The binder covered a patch of helix and loop near the C-terminal end of its target, a pentatricopeptide repeat-containing protein from Escallonia rubra. That surface mixed hydrophobic side chains with serines and charged groups. Nothing was measured at the bench: every structure and outcome here came from a prediction model.

Target: MEVLNCVINGLCKAGELRTALELFSGLPQKGLVPTVATYSMMIHGLCKGGQLERASDLVIEIEAKGCAPNVVTFNTLMRGFCHQGRRPHVIEILRKMKDRDVSPDASTASIIIDLLSKDEQHLQYLNLLPTFPRVD

Starting binder, a nanobody: QVQLQESGGGLVQPGGSLRLSCAASGDINRFRHMGWYRQSPGKQRELVATILRKGRALHVYSVKGRFTISRENAKNAWYLQMNSLKPEDTGVYYCHARAWDGRDSWGQGTQVTVSS

The two are predicted to dock like this:
């Protein structure tokens, strides 16, 4: 898997997302099991390429295989949806992150602040972060 | 590119006060939010306080009631008034702003040391 992870990472960085997806999807037929790192690389590449639904599906898939996404994975997905202005998806991911006992970090708070700076009507979402006092 | 410069850091005893200033080289109305971060040795940079576009101030839990962020549009500046300082407030303080196009601007940092 290490060599294939390097190839997938290189393809994602080069913007060759279709090729990276084809290689990733073909791993089971080769008798190979994707690692958490493999999923993280694909999720990041999909987010950078704007395929956020596919990235969300991979998070569900990795969880179904008994692997726990980390804070970087959740932040990457939230940042992607925030960039597209899709606030309900960002909040859904934040709730999922907390439900999995993955602690929000400074990057998480930055994403939520950026989201709120565009629409201050939803300041109660700060209550999902341990960083801020509760907002009434 | 807008440049940010911090000032007002220094050494202070516990219970003391400092006022940090961030001067921007351009019009701060181009930012959708601006604020202050800090970094203690061996730790990640963390948010301290931010002002949203319409002027709402947000302070993190650990500093609420002690620190106050403010801004002065006419001077293209924002400030952090730090009262009742504790040793755990020691660190390098960075001013930060995010433009409407998503670009981040950071100052170079100013050292704050709270020690007896």
């Amino acid at each position: 898997m290490e060599v294939l992870n390097c190839v997938i990472n290189g393809l994602c960085k080069a913007g060759e997302l279709r090729t990276a997806l084809e290689l990733f999807s073909g791993l089971p037929q080769k008798g190979l099991v994707p690692t958490v790192a493999t999923y993280s690389m694909m999720i990041h590449g999909l987010c950078k390429g704007g395929q956020l639904e596919r990235a969300s599906d991979l998070v569900i898939e990795i969880e179904a295989k008994g692997c726990a996404p980390n804070v970087v994975t959740f932040n990457t997905l939230m940042r992607g949806f925030c960039h597209q202005g899709r606030r309900p998806h960002v909040i859904e991911i934040l709730r999922k992150m907390k439900d999995r006992d993955v602690s929000p970090d400074a990057s998480t708070a930055s994403i939520i602040i950026d989201l709120l700076s565009k629409d201050e009507q939803h300041l109660q979402y700060l209550n999902l972060l341990p960083t801020f006092p509760r907002v009434d | 590119q807008v440049q940010l410069q911090e000032s007002g850091g220094g050494l202070v005893q516990p219970g003391g006060s400092l006022r940090l200033s961030c001067a921007a080289s351009g019009d701060i109305n181009r930012f959708r939010h601006m604020g202050w971060y800090r970094q203690s040795p061996g730790k990640q940079r963390e948010l301290v306080a931010t002002i949203l576009r319409k002027g709402r101030a947000l302070h993190v839990y650990s500093v609420k009631g002690r620190f106050t962020i403010s801004r002065e549009n006419a001077k293209n500046a924002w400030y952090l008034q730090m009262n009742s300082l504790k040793p755990e407030d020691t660190g390098v303080y960075y001013c930060h702003a995010r433009a409407w196009d998503g670009r981040d601007s950071w100052g170079q940092g100013t050292q704050v040391t709270v020690s007896s």

Numbering runs sequentially along each chain, with no antibody scheme. Residues named below 100 belong to the binder, and those above 100 to the target. Each trial was compared with the reference, the best design up to that point.

## Trial 1: Positions 52, 53 and 56

Valine in place of Leu52, lysine in place of Arg53 and tryptophan in place of Arg56 together reduced predicted binding. Leu52 had rested against the target's Glu120, which Arg53 only grazed, and Arg56 had lain against Leu123. The variant could not be placed reliably, and no single replacement could be blamed.

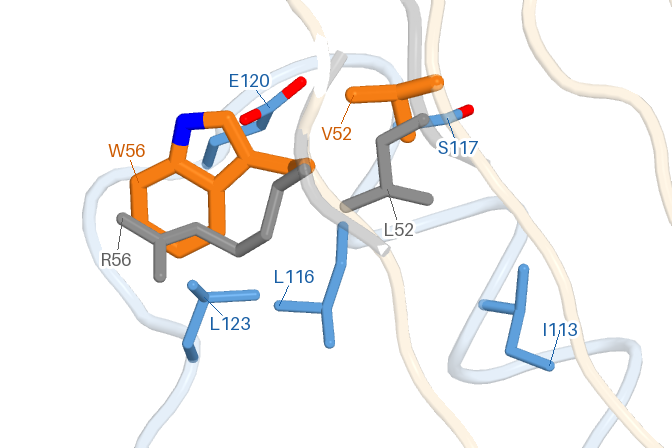
Trp56 and Val52 on the reference's pose near Glu120 and Leu123, with old side chains gray, new ones orange and target residues blue. Throughout, dashed lines are the polar contacts of just the one model drawn; only those that persist from model to model count as bonds in the text.

## Trial 2: Positions 50, 52 and 53

The binder received serine in place of Thr50, methionine in place of Leu52 and asparagine in place of Arg53. Predicted binding suffered. Serine lacks a methyl group that Thr50 may have used against the target's Ile113, but the pose was uncertain and the other replacements could equally have mattered.

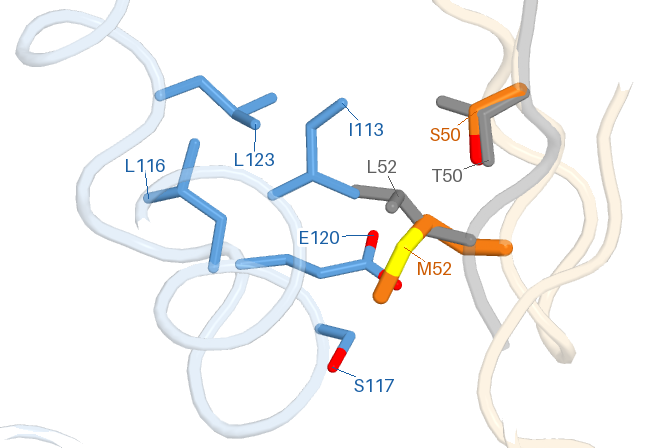
Met52 and Ser50 on the reference's pose, near Ile113 and Glu120.

## Trial 3: Position 58

With isoleucine in place of Leu58, the nanobody became a stronger predicted binder, and the new reference. Isoleucine kept leucine's contacts with the target's Leu126 and Phe132 and added Ile113. Branching nearer the backbone apparently suited this hydrophobic cluster. Elsewhere, the binder's Arg32 came to rest against Ser117, and Tyr37 gained a hydrogen bond to Ser110.

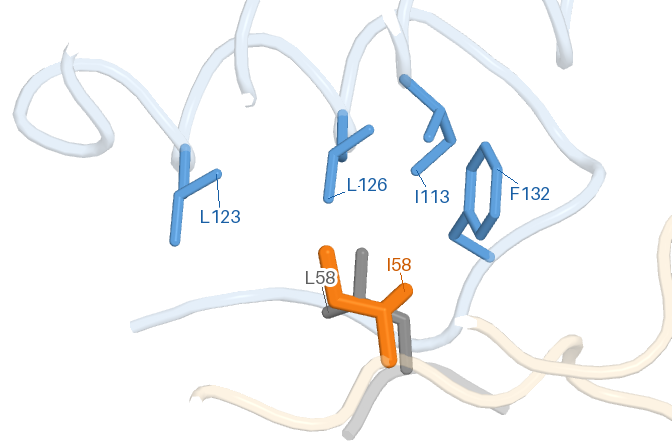
Isoleucine in place of Leu58, with Ile113, Leu126 and Phe132.

## Trial 4: Position 58

The model suggested that valine in place of Ile58 severely hindered recognition. No dependable pose emerged. Valine branches like isoleucine but is one carbon smaller, so it probably could not fill the space among the target's Ile113, Leu126 and Phe132.

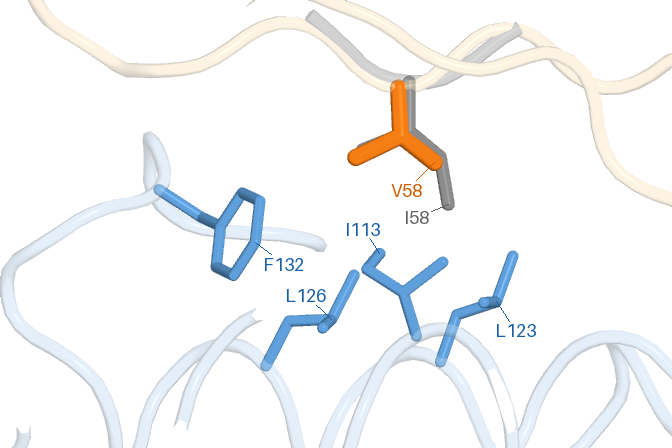
Valine in place of Ile58, with Ile113, Leu126 and Phe132.

## Trial 5: Position 54

The variant with tyrosine in place of Lys54 was predicted to bind far worse. Lysine had leaned on the target's Glu120 and shared a backbone hydrogen bond with it. A flexible, positive side chain may suit that acidic spot better than a neutral ring, though the variant gave no trustworthy structure to check.

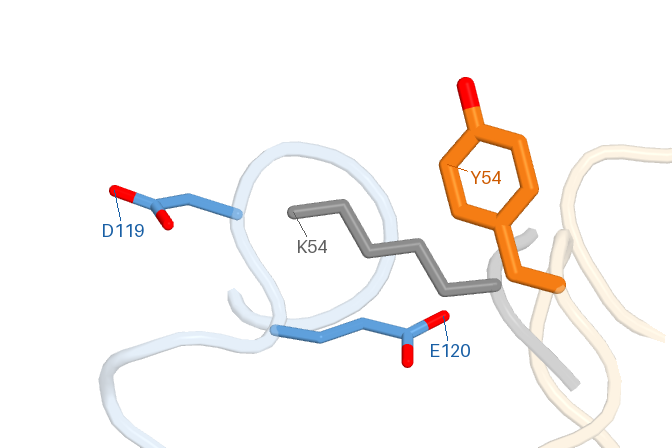
Tyrosine in place of Lys54, with Asp119 and Glu120.

## Trial 6: Positions 30, 33 and 52

Isoleucine in place of Arg30, tyrosine in place of His33 and tryptophan in place of Leu52 sharply reduced predicted binding. Arg30 had made no lasting contact. His33 had hydrogen-bonded to the target's Asp114 and touched Ser117, while Leu52 had lain across Ser117, Glu120 and Leu123. With the variant's position unresolved, the contacts did not explain the loss.

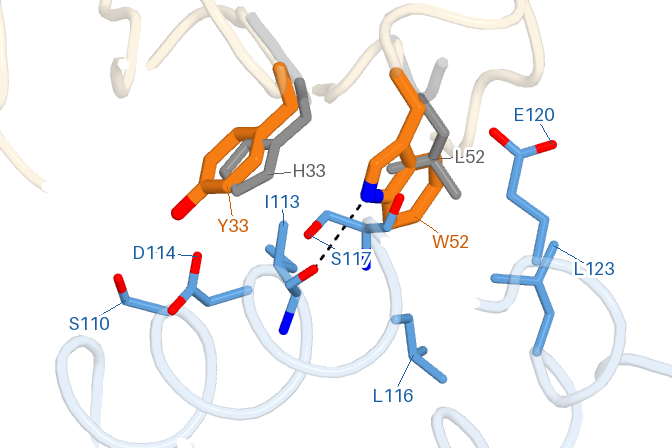
Trp52 and Tyr33, with Asp114, Ser117, Glu120 and Leu123.

## Trial 7: Positions 56, 58 and 98

The binder took serine in place of Arg56, alanine in place of Ile58 and lysine in place of Arg98. A large predicted impairment followed, with no settled pose. The old side chains had met the target's Leu123, hydrophobic cluster and Asp114, respectively. Given valine's result, alanine was a plausible culprit, though it was not tested alone.

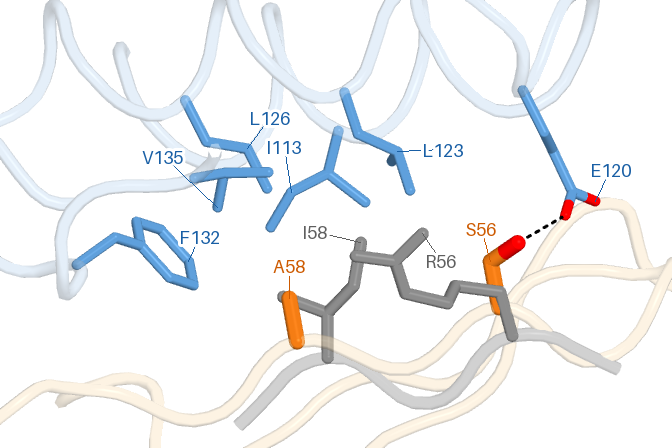
Ala58 and Ser56, with Ile113, Leu123, Leu126 and Phe132.

## Trial 8: Position 98

Tyrosine in place of Arg98 left a weaker predicted binder. Arginine had pressed against the target's Asp114 and formed a salt bridge with it. Tyrosine can donate a hydrogen bond but has no positive charge, which may be why the variant did not dock convincingly.

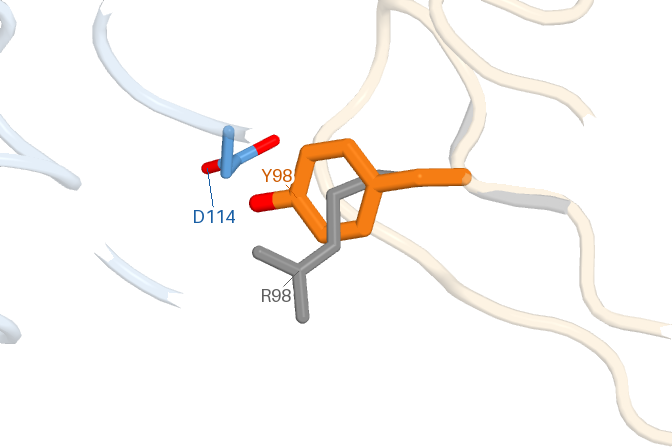
Tyrosine in place of Arg98 on the reference's pose, beside Asp114.

## Trial 9: Positions 33, 52 and 99

The model indicated that tyrosine in place of His33, tryptophan in place of Leu52 and serine in place of Ala99 greatly hindered recognition. Ala99 had no consistent contact to lose. As in trial 6, the two aromatics came with a third replacement and the pose was unreliable, leaving their individual effects unknown.

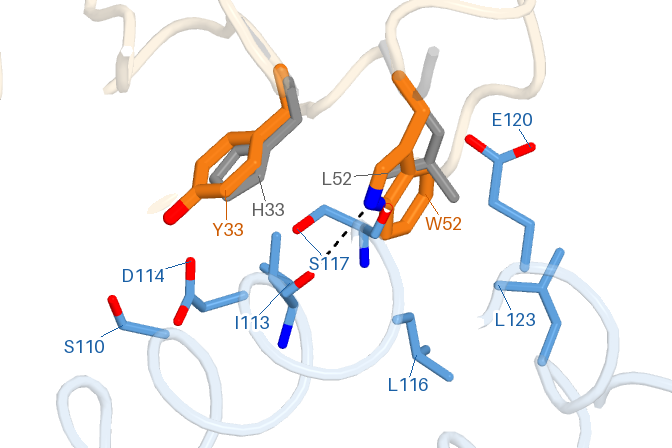
Trp52 and Tyr33, with Ile113, Asp114, Ser117 and Glu120.

## Trial 10: Position 58

The variant with glycine in place of Ile58 was expected to bind much worse. Glycine offers no side chain to the target's Ile113, Leu126 and Phe132, and it loosens the backbone. Either effect could explain why no clear binding mode appeared.

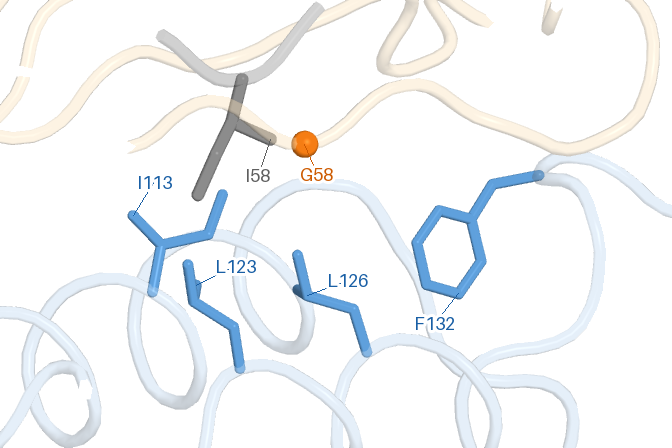
Glycine in place of Ile58, with Ile113, Leu126 and Phe132.

## Trial 11: Positions 52, 56 and 58

Isoleucine in place of Leu52, glycine in place of Arg56 and leucine in place of Ile58 cut predicted binding steeply. The set undid trial 3 and altered both side chains lying against the target's Leu123. Without a credible pose, these effects could not be separated.

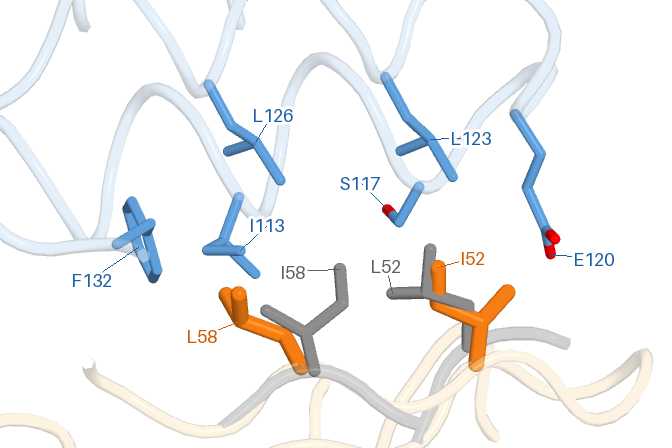
Leu58 and Ile52 on the reference's pose, near Ile113, Leu123 and Phe132.

## Trial 12: Position 52

The binder was given valine in place of Leu52, this time alone. Predicted binding fell heavily, and the model found no firm placement. Leucine had spanned the target's Ser117, Glu120 and Leu123, and the shorter valine probably lacked the reach.

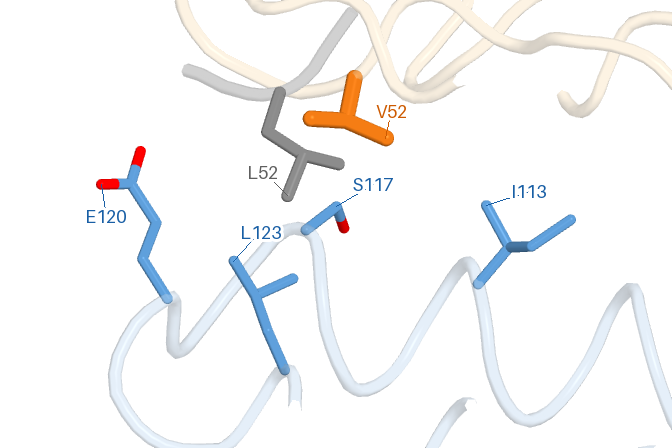
Valine in place of Leu52, with Ser117, Glu120 and Leu123.

## Trial 13: Positions 29, 52 and 57

Serine in place of Asn29, tryptophan in place of Leu52 and lysine in place of Ala57 yielded a stronger predicted binder, and all three entered the reference. Tryptophan kept leucine's three partners and added the target's Ile113 and Leu116. An unfavorable approach between the binder's Arg32 and the target's Lys118, both positive, also disappeared.

Positions 29 and 57 made no steady contact before or after. The broad indole ring was therefore a tempting explanation, but it was never isolated and had also appeared in two losing combinations.

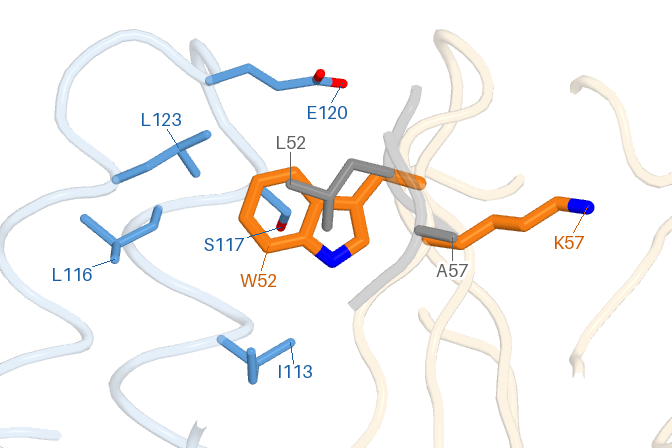
Trp52 and Lys57, with Ile113, Leu116, Ser117, Glu120 and Leu123.

## Trial 14: Positions 52, 56 and 59

The model suggested that threonine in place of Trp52, methionine in place of Arg56 and isoleucine in place of His59 badly hindered recognition. Arg56 had contacted the target's Leu123, and His59 had merely brushed Pro133. Threonine could hardly cover tryptophan's broad footprint, echoing trial 12, but the doubtful pose left the cause open.

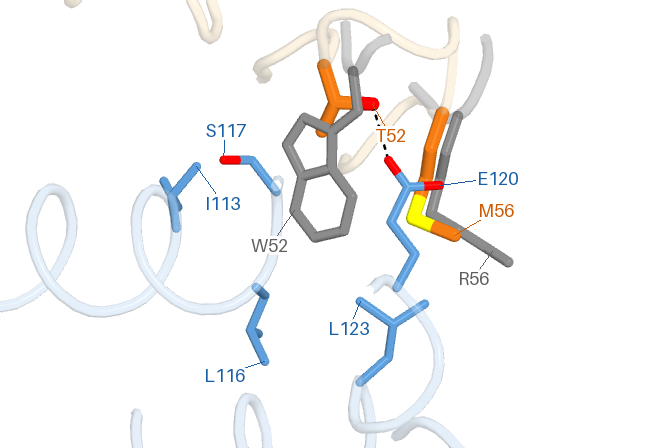
Thr52 and Met56, with Ile113, Leu116, Glu120 and Leu123.

## Trial 15: Position 33

The variant with tyrosine in place of His33 was predicted to bind better, and it became the reference. Like histidine, tyrosine hydrogen-bonded to the target's Asp114 and touched Ser117, but it also packed against Ile113 and Asp114. The larger ring seemed to add coverage while preserving the polar link. The binder's Arg32 also gained a hydrogen bond to the backbone of Asp114.

Tyr33 and Trp52 had both been present in trials 6 and 9, so their effect apparently depended on the accompanying residues.

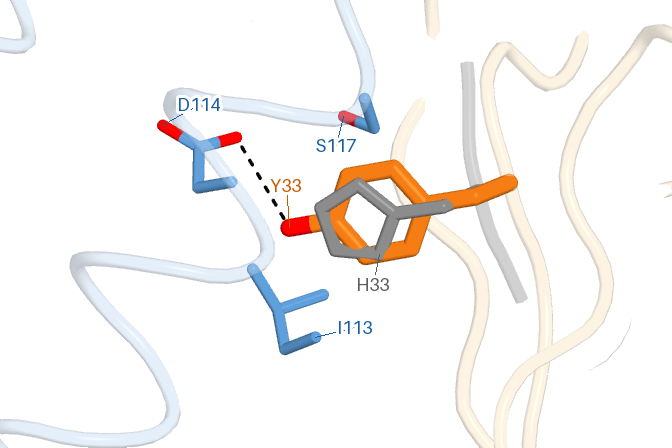
Tyrosine in place of His33, with Ile113, Asp114 and Ser117.

## Trial 16: Position 98

Leucine in place of Arg98 greatly reduced predicted binding and left the pose undetermined. Leucine can form neither a salt bridge nor a side-chain hydrogen bond with the target's Asp114. Together with trial 8, this pointed to a preference for positive charge here.

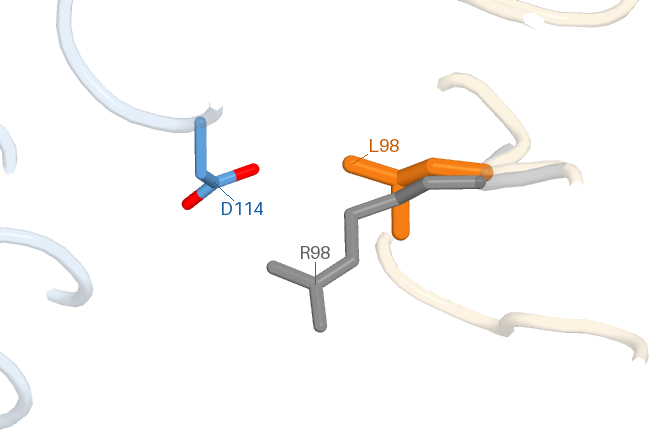
Leucine in place of Arg98 on the reference's pose, beside Asp114.

## What the predictions favored

The best design came from trial 15 and carried Ser29, Tyr33, Trp52, Lys57 and Ile58. Its predicted binding was far better than the starting binder's, and its interface was modelled with confidence.

Final binder: QVQLQESGGGLVQPGGSLRLSCAASGDISRFRYMGWYRQSPGKQRELVATIWRKGRKIHVYSVKGRFTISRENAKNAWYLQMNSLKPEDTGVYYCHARAWDGRDSWGQGTQVTVSS

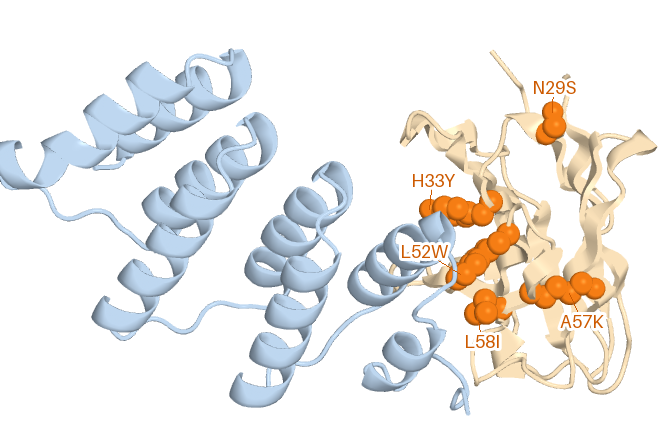
The final complex, with the target pale blue, the binder pale orange and side chains that differ from the start as orange spheres.

The predictions favored ample hydrophobic cover for the target's Ile113 and its neighbors: isoleucine at binder position 58 against Leu126 and Phe132, and, on less direct evidence, tryptophan at 52 reaching Leu116 and Leu123. The framework's Leu47, Val60 and Tyr61 extended that cover toward Pro133, though they were never varied.

The target's acidic residues were best served by positive or hydrogen-bonding partners. Asp114 held salt bridges with Arg32 and Arg98 and a hydrogen bond with Tyr33. Glu120 lay against Lys54 and formed a salt bridge with Arg56, a position changed only in combinations. The replacements to avoid, by these predictions, were small side chains at 52 or 58 and uncharged substitutes for Lys54 or Arg98.